# Varying a minibinder against a bacterial ArsR-type protein

The surface that this binder covers is built mostly from helices, with short loops between them, and it mixes hydrophobic side chains with polar and charged ones. It belongs to a bacterial HTH arsR-type domain-containing protein, and the sequence shown may be a single domain of that protein.

Target sequence: MKKVRELEKIVKGFANHRRIQILELLSNKPELSIFEISDILKVNFKTISQHVSRLANSGLILKRNDGSAVRHKLSSLGKSILMFLRTIE

Starting design, a helical minibinder of 87 residues: SKEEKELMEVEKEMKSVPPSDPKKLKKLAKRLKKAEKKIEKKHDKAEKKADDKNPEFYLKLANKPGMSPNFRIYYLSMYELLKRAKQ

Predicted complex (target, then binder):
């Protein structure tokens, strides 16, 4: 019961094609701002911001304020989830 | 599914309605809304069953015709993670 609910929360955090794209991007290019992610993926800023917020709330990415921008990278969980996703292809 | 077939049938009929017949268009719009609501209820019911301890049920949902890519990713992920947790 508790394990299923915890899994559901994590899976809801990443189970979207755009959010998986963001995880893959941050695996290759960590420490990006939302603007940079938006620019690289060619997806509008508001959409990326919503996806990034969902990923952060699920514990899949970490935020760091470097004084000029909020930077994003994969958490340990985010790295594990990306490895998992590659096994179910 | 019969609800998905109804949706397709209503959409076909709506293409053939002339602009001079707004009464028929309104009637078809109501049928469309009703079919969409039934599909939503069917998805909610399946999700409640999938919340149970049976990983194979998630795989069945992931493979249903017309399953959106994002719901498919969700159901496949739940299937694999629950299956691996039982090993």
């Amino acid at each position: 019961m508790k394990k299923v609910r915890e899994l559901e929360k994590i899976v809801k955090g990443f189970a979207n094609h755009r959010r998986i794209q963001i995880l893959e991007l941050l695996s290759n290019k960590p420490e990006l701002s939302i603007f940079e992610i938006s620019d690289i993926l060619k997806v509008n800023f508001k959409t990326i911001s919503q996806h990034v917020s969902r990923l952060a709330n699920s514990g899949l990415i970490l935020k760091r304020n470097d004084g000029s921008a909020v930077r994003h990278k994969l958490s340990s969980l985010g790295k594990s989830i990306l490895m998992f996703l590659r096994t179910i292809e | 599914s019969k609800e998905e077939k109804e949706l397709m049938e209503v959409e076909k009929e709506m293409k053939s309605v002339p602009p001079s017949d707004p009464k028929k268009l309104k009637k078809l719009a109501k049928r469309l809304k009703k079919a969409e609501k039934k599909i939503e209820k069917k998805h909610d019911k399946a999700e409640k069953k999938a919340d149970d301890k049976n990983p194979e049920f998630y795989l069945k949902l992931a493979n249903k015709p017309g399953m959106s890519p994002n719901f498919r990713i969700y159901y496949l992920s739940m299937y694999e993670l629950l299956k691996r947790a039982k090993q």

All structures and changes in binding described here are computed predictions, not laboratory measurements. Each step alters the working design, the best variant so far, and is compared with it.

## Step 1: N70L/I73V/E80R

Changing binder helix 4 by N70L/I73V/E80R is predicted to weaken binding. The set removes an amide, shortens a hydrophobic side chain and reverses a charge. Neither the starting design nor the variant can be placed reliably on the target, so contacts offer no explanation. The starting design stays.

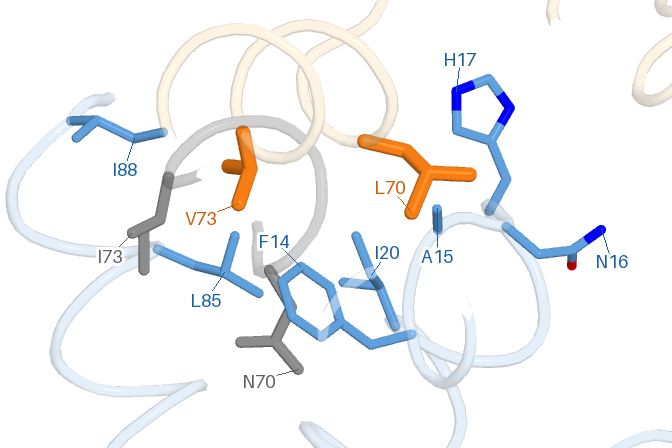
N70L and I73V near target F14, A15, N16 and H17, with the old binder laid onto the new pose; old side chains are gray, new ones orange and target residues blue. These views use one predicted model apiece and draw its polar contacts as dashes; a bond that most other predictions lack is treated as absent in the text.

## Step 2: M78A

M78A, also in helix 4, is expected to hurt and is not kept. Alanine suits a helix but offers much less hydrophobic surface than methionine. That loss may matter, although the binder's placement is too uncertain to tell.

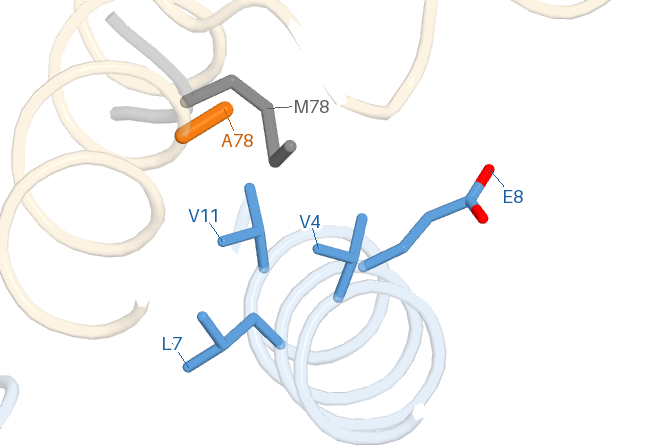
M78A with target V4, L7, E8 and V11.

## Step 3: Y74V/M78S/L82F

The Y74V/M78S/L82F variant is expected to be a weaker binder and is set aside. Two large side chains shrink and a third becomes aromatic along one face of helix 4. Their effects cannot be separated or traced to dependable contacts.

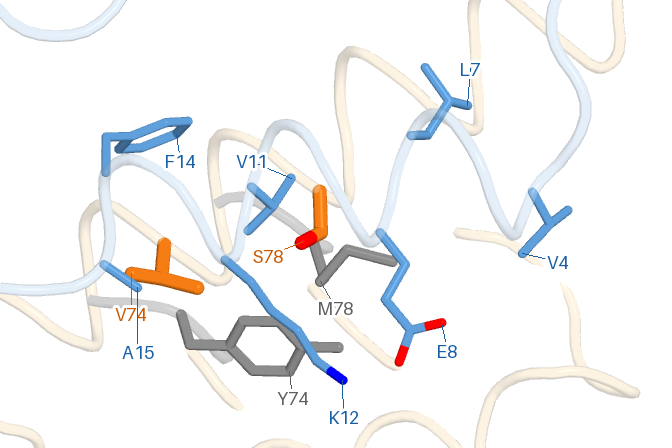
Y74V and M78S with target L7, E8, V11, K12 and A15.

## Step 4: R84E

With R84E, the design is predicted to bind worse, so the arginine stays. The change turns a positive charge negative near the end of helix 4, but no trustworthy model of the complex shows what either charge faces.

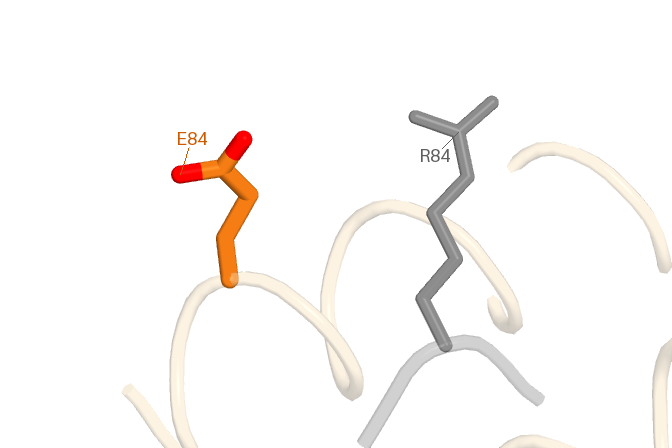
R84E, with the old binder laid onto the new pose and no target residue close enough to draw.

## Step 5: N70L

N70L alone is predicted to weaken binding and is dropped. Leucine is similar in size to asparagine but cannot form side-chain hydrogen bonds. This helix 4 position may prefer a polar residue, though the docking is too unsettled to confirm it.

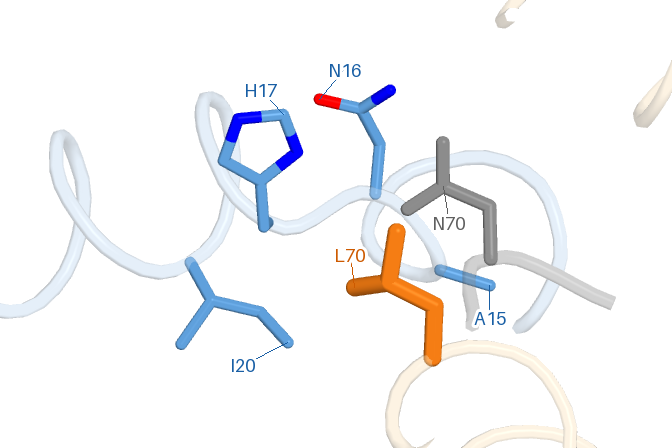
N70L with target A15, N16, H17 and I20.

## Step 6: Y74W

Y74W is expected to hurt, and helix 4 keeps its tyrosine. Tryptophan preserves aromatic character while enlarging the ring system and removing the hydroxyl. Without a reliable pose, neither difference can be singled out.

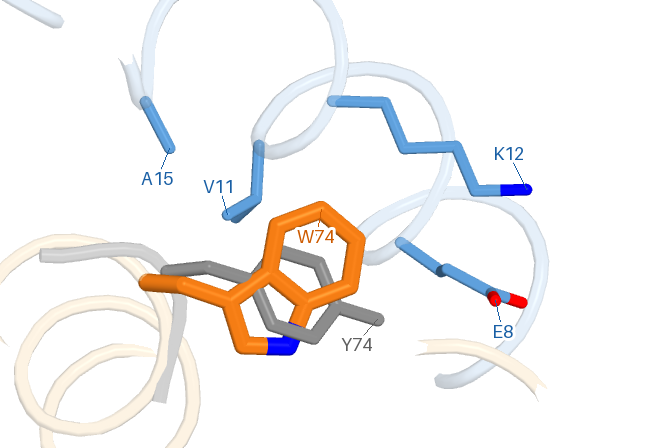
Y74W with target E8, V11, K12 and A15.

## Step 7: L82K

The L82K variant is predicted to bind worse and is discarded. A flexible, charged side chain replaces a hydrophobic one late in helix 4. Lysine is costly to bury, but whether it is buried here remains unresolved.

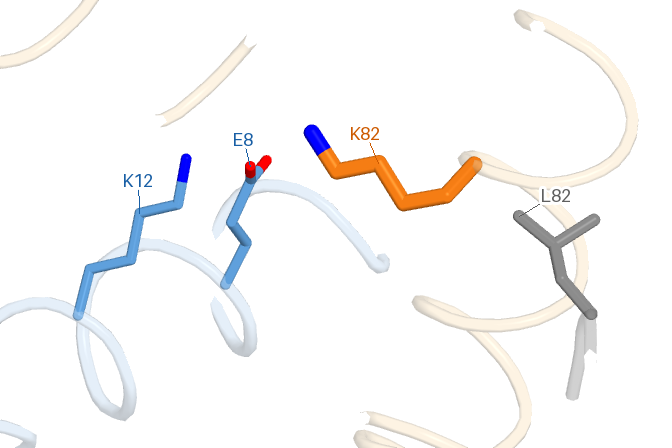
L82K near target E8 and K12, with the old binder laid onto the new pose.

## Step 8: S77M/L81F/R84K

Together, S77M/L81F/R84K are predicted to weaken binding. They add bulk at two helix 4 positions and exchange one positive residue for another. Again there are no dependable contacts to interpret, and the starting design remains the working design.

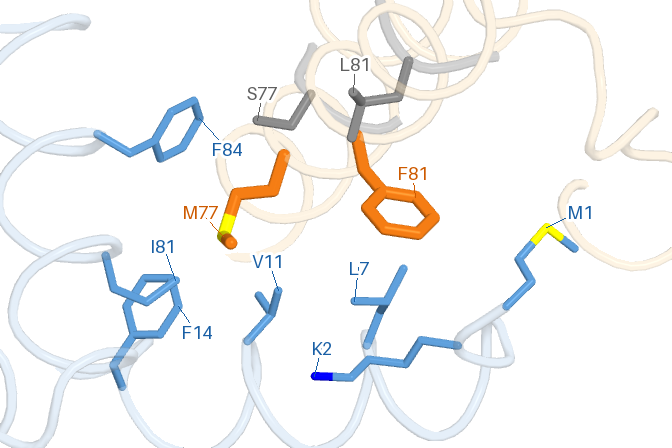
S77M and L81F near target L7, V11, F14 and F84, with the old binder laid onto the new pose.

## Step 9: K15N

K15N, in binder helix 1, is predicted to strengthen binding and is carried forward. The binder, previously hard to place, now takes a well-defined position. Its N15 hydrogen bonds to the backbone of target K42 and N44 and rests against V43 between them.

Loops often expose backbone groups that a helix would satisfy internally. The short amide of asparagine can both donate and accept hydrogen bonds, which probably suits this target loop better than a long, charged lysine.

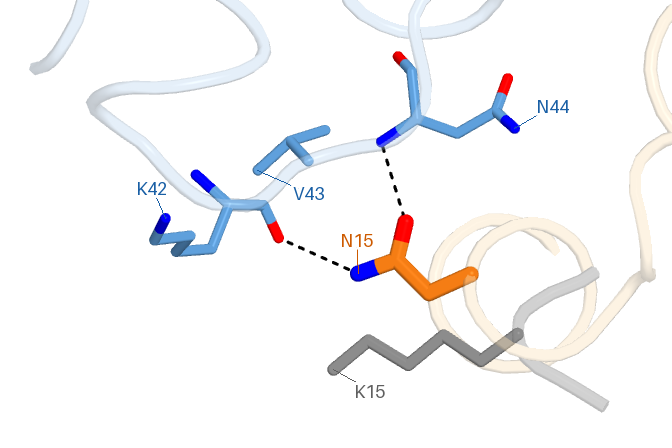
K15N beside target K42, V43 and N44, with the old binder laid onto the new pose.

## Step 10: E47S

E47S, in helix 2, is expected to help and joins the working design. Binder E47 lies against target E8, bringing two negative charges together. Serine keeps that contact and forms a hydrogen bond to the same glutamate, so a likely repulsion gives way to a favorable polar interaction.

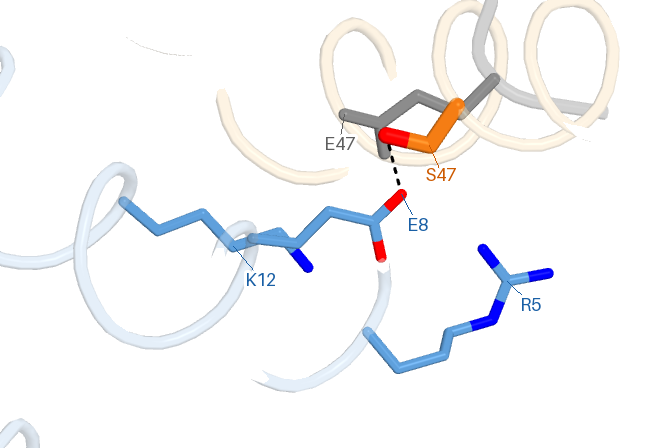
E47S with target R5, E8 and K12.

## Step 11: E36R

The E36R variant is expected to be a much weaker binder and is rejected. From helix 2, binder E36 forms salt bridges with target R19 and R54. Arginine loses both and instead hydrogen bonds to target Q50 and H51.

The disturbance spreads. Binder E11 loses its hydrogen bond to target H51, binder N15 loses its bond to the target K42 backbone, and binder L25 leaves target K46. A new bond from the binder M14 backbone to target N44 apparently cannot compensate for putting a positive charge beside two arginines.

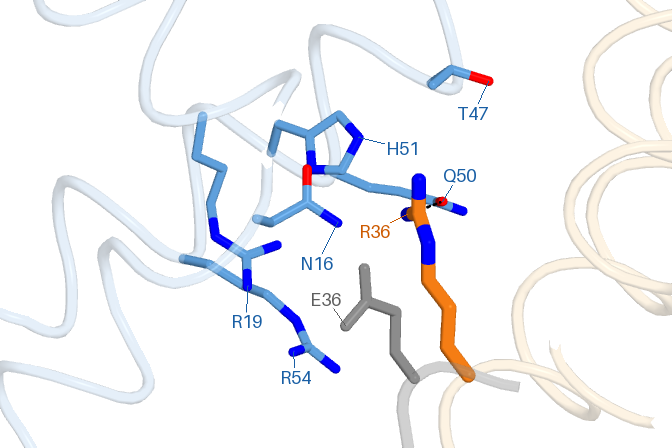
E36R with target R19, Q50, H51 and R54.

## Step 12: R84W

R84W is predicted to weaken binding, so it is not adopted. Binder R84 lies against target F84 and hydrogen bonds to target T87, whereas tryptophan only grazes target K3. Arginine seems to fit because it combines a long, flexible stem with a polar tip.

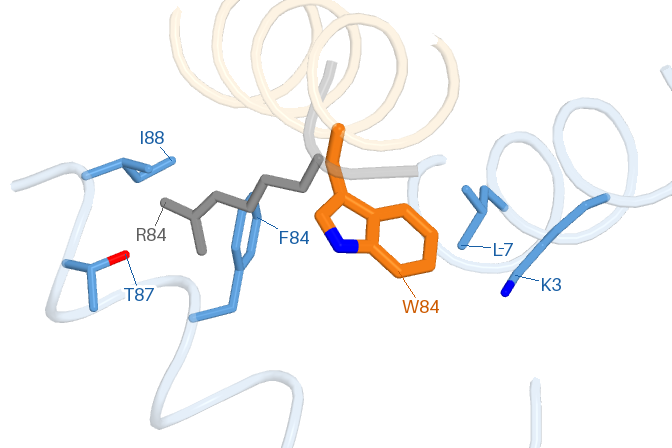
R84W with target K3, F84 and T87.

## Step 13: S77V

With S77V, the design is predicted to bind far worse, and serine is retained. Binder S77, in helix 4, nestles against target V11, F14 and F84, while the valine variant has no reliable pose. These hydrophobic neighbors might seem to invite valine, but there may be too little room for its branched side chain.

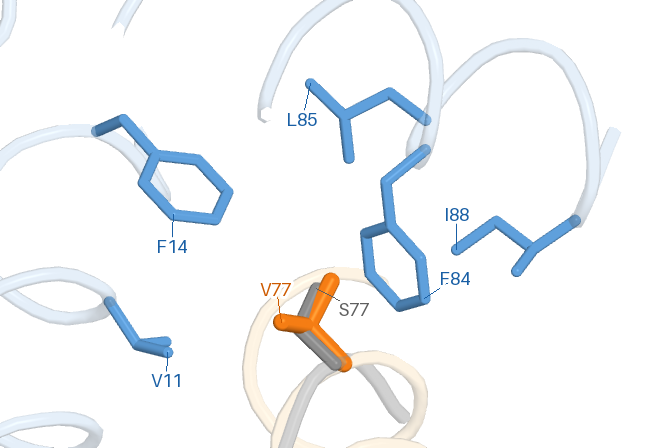
S77V with target V11, F14 and F84.

## Step 14: E40D

E40D, in helix 2, is predicted to strengthen binding greatly and is carried forward. Both glutamate and aspartate form a salt bridge with target R54, and elsewhere binder E11 loses its hydrogen bond to target H51. The contacts therefore do not explain the gain. One possibility is that the shorter side chain makes the same bridge with less crowding or less loss of flexibility.

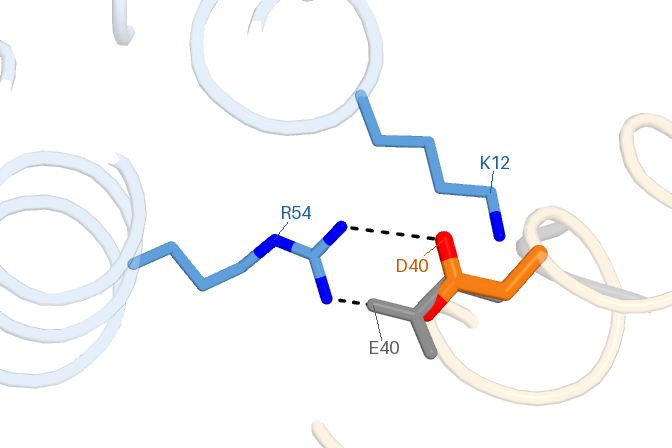
E40D with target K12 and R54.

## Step 15: N15Q/E36A/M78Y

The combination N15Q/E36A/M78Y is expected to hurt severely and is discarded. In the working design, binder N15 holds the target K42–N44 loop, binder E36 pairs with target R19 and R54, and binder M78 touches target E8 and V11. The variant lengthens the first, removes the charge of the second and enlarges the third, and it can no longer be placed with confidence. Any of these changes could be responsible.

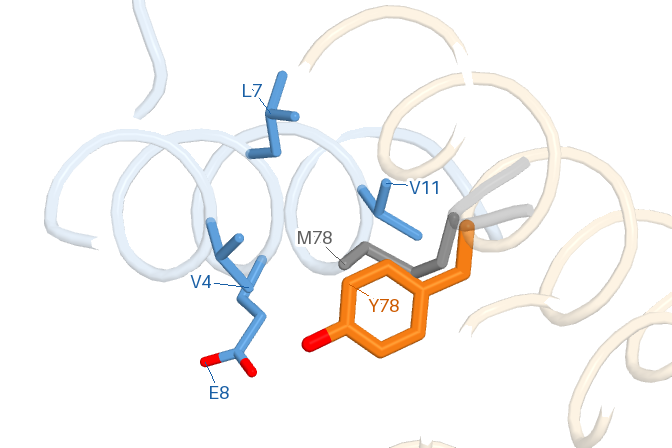
M78Y with target V4, L7, E8 and V11.

## Step 16: E11D

The E11D variant, altered in helix 1, is predicted to bind worse and is not kept. Aspartate preserves the salt bridge with target R18 but gives up glutamate's packing against target V43 and T47. Binder M14 also loses contact with target K46. The shortening that is favored at binder position 40 appears to remove useful reach here.

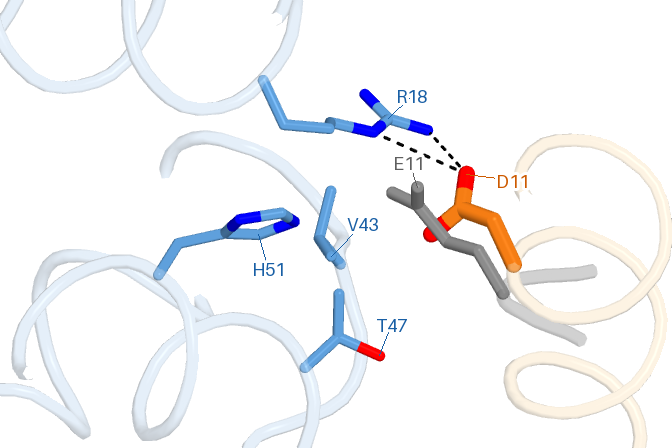
E11D with target R18, V43, T47 and H51.

## Step 17: L81H

L81H is predicted to weaken binding sharply, so leucine stays. Binder L81, in helix 4, sits against target L7 and F84, and with histidine the binder's placement becomes uncertain. A polar ring is probably a poor match for neighbors whose side chains offer it no hydrogen bonds.

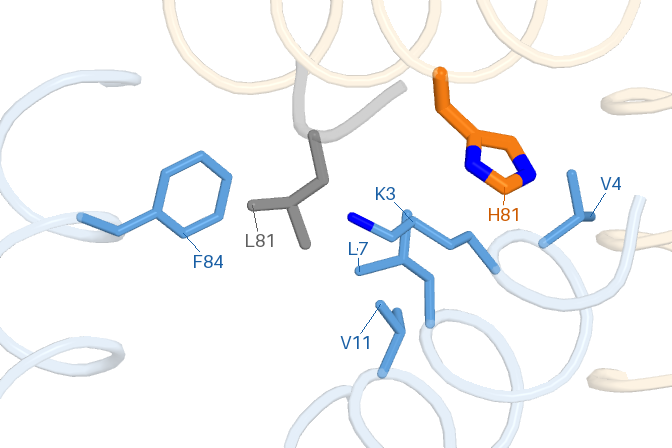
L81H near target L7, V11 and F84, with the variant laid onto the earlier design's pose.

## Step 18: N70S

N70S is predicted to leave binding about the same, and the working design is unchanged. Binder N70 contacts target N16 and hydrogen bonds to the backbone of target H17, while serine only brushes target A15, N16 and H17. The asparagine's contacts thus seem dispensable when a small polar residue takes its place.

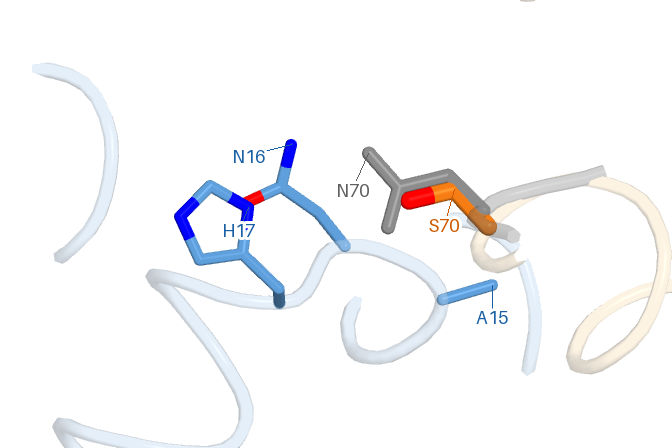
N70S with target A15, N16 and H17.

## Step 19: H43Y/N70S/F71H

The H43Y/N70S/F71H variant is expected to be a stronger binder and becomes the working design. In helix 2, binder Y43 lies against target K12, as the histidine does before it. In helix 4, binder S70 now makes the hydrogen bond to the target H17 backbone in place of asparagine, and position 71 has no persistent target contact with either side chain.

Elsewhere, binder E11 regains its hydrogen bond to target H51, and binder D40 gains contact with target K12. Since N70S alone is neutral, the gain presumably involves H43Y, F71H or an interplay among the changes.

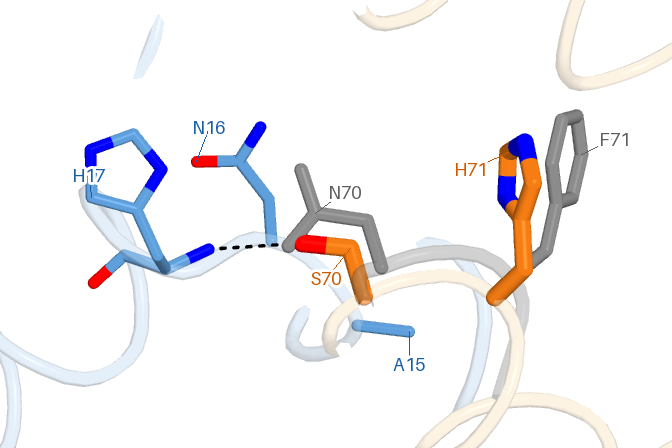
N70S and F71H with target A15, N16 and H17.

## The resulting design: K15N/E40D/H43Y/E47S/N70S/F71H

The best variant of the series is predicted to bind far better than the starting design, and its interface is modelled with confidence.

Final sequence: SKEEKELMEVEKEMNSVPPSDPKKLKKLAKRLKKAEKKIDKKYDKASKKADDKNPEFYLKLANKPGMSPSHRIYYLSMYELLKRAKQ

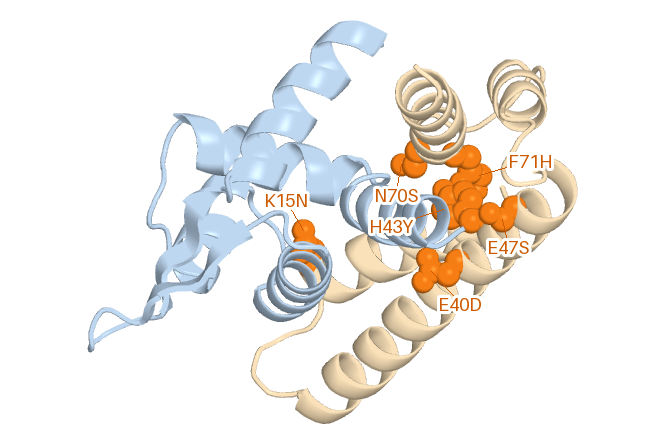
The whole final complex, with the target pale blue, the binder pale orange and side chains that differ from the start as orange spheres.

## What this target wants from a binder

The predictions favor acidic side chains facing the target's arginines: binder E11 at target R18, binder E36 at target R19 and R54, and binder D40 at target R54. Length matters as well as charge, with glutamate preferred at binder position 11 and aspartate at 40. Arginine at 36 is strongly disfavored.

Short, neutral polar residues are favored where the target presents loop backbone or a negative charge. Binder N15 bonds to the backbone of target K42 and N44, and serine or asparagine at binder position 70 can do so at target H17. Beside target E8, binder position 47 is better as serine than as glutamate.

Binder helix 4 covers the hydrophobic patch that includes target L7, V11, F14, F84 and I88. Binder I73, Y74, M78, L81 and L82 supply much of the packing, with a small serine at 77 and an arginine at 84 that reaches target T87. The predictions favor leaving this face intact, avoiding added bulk at binder positions 74 and 77, truncation at 78, polar or charged replacements at 81 and 82, and glutamate or tryptophan at 84.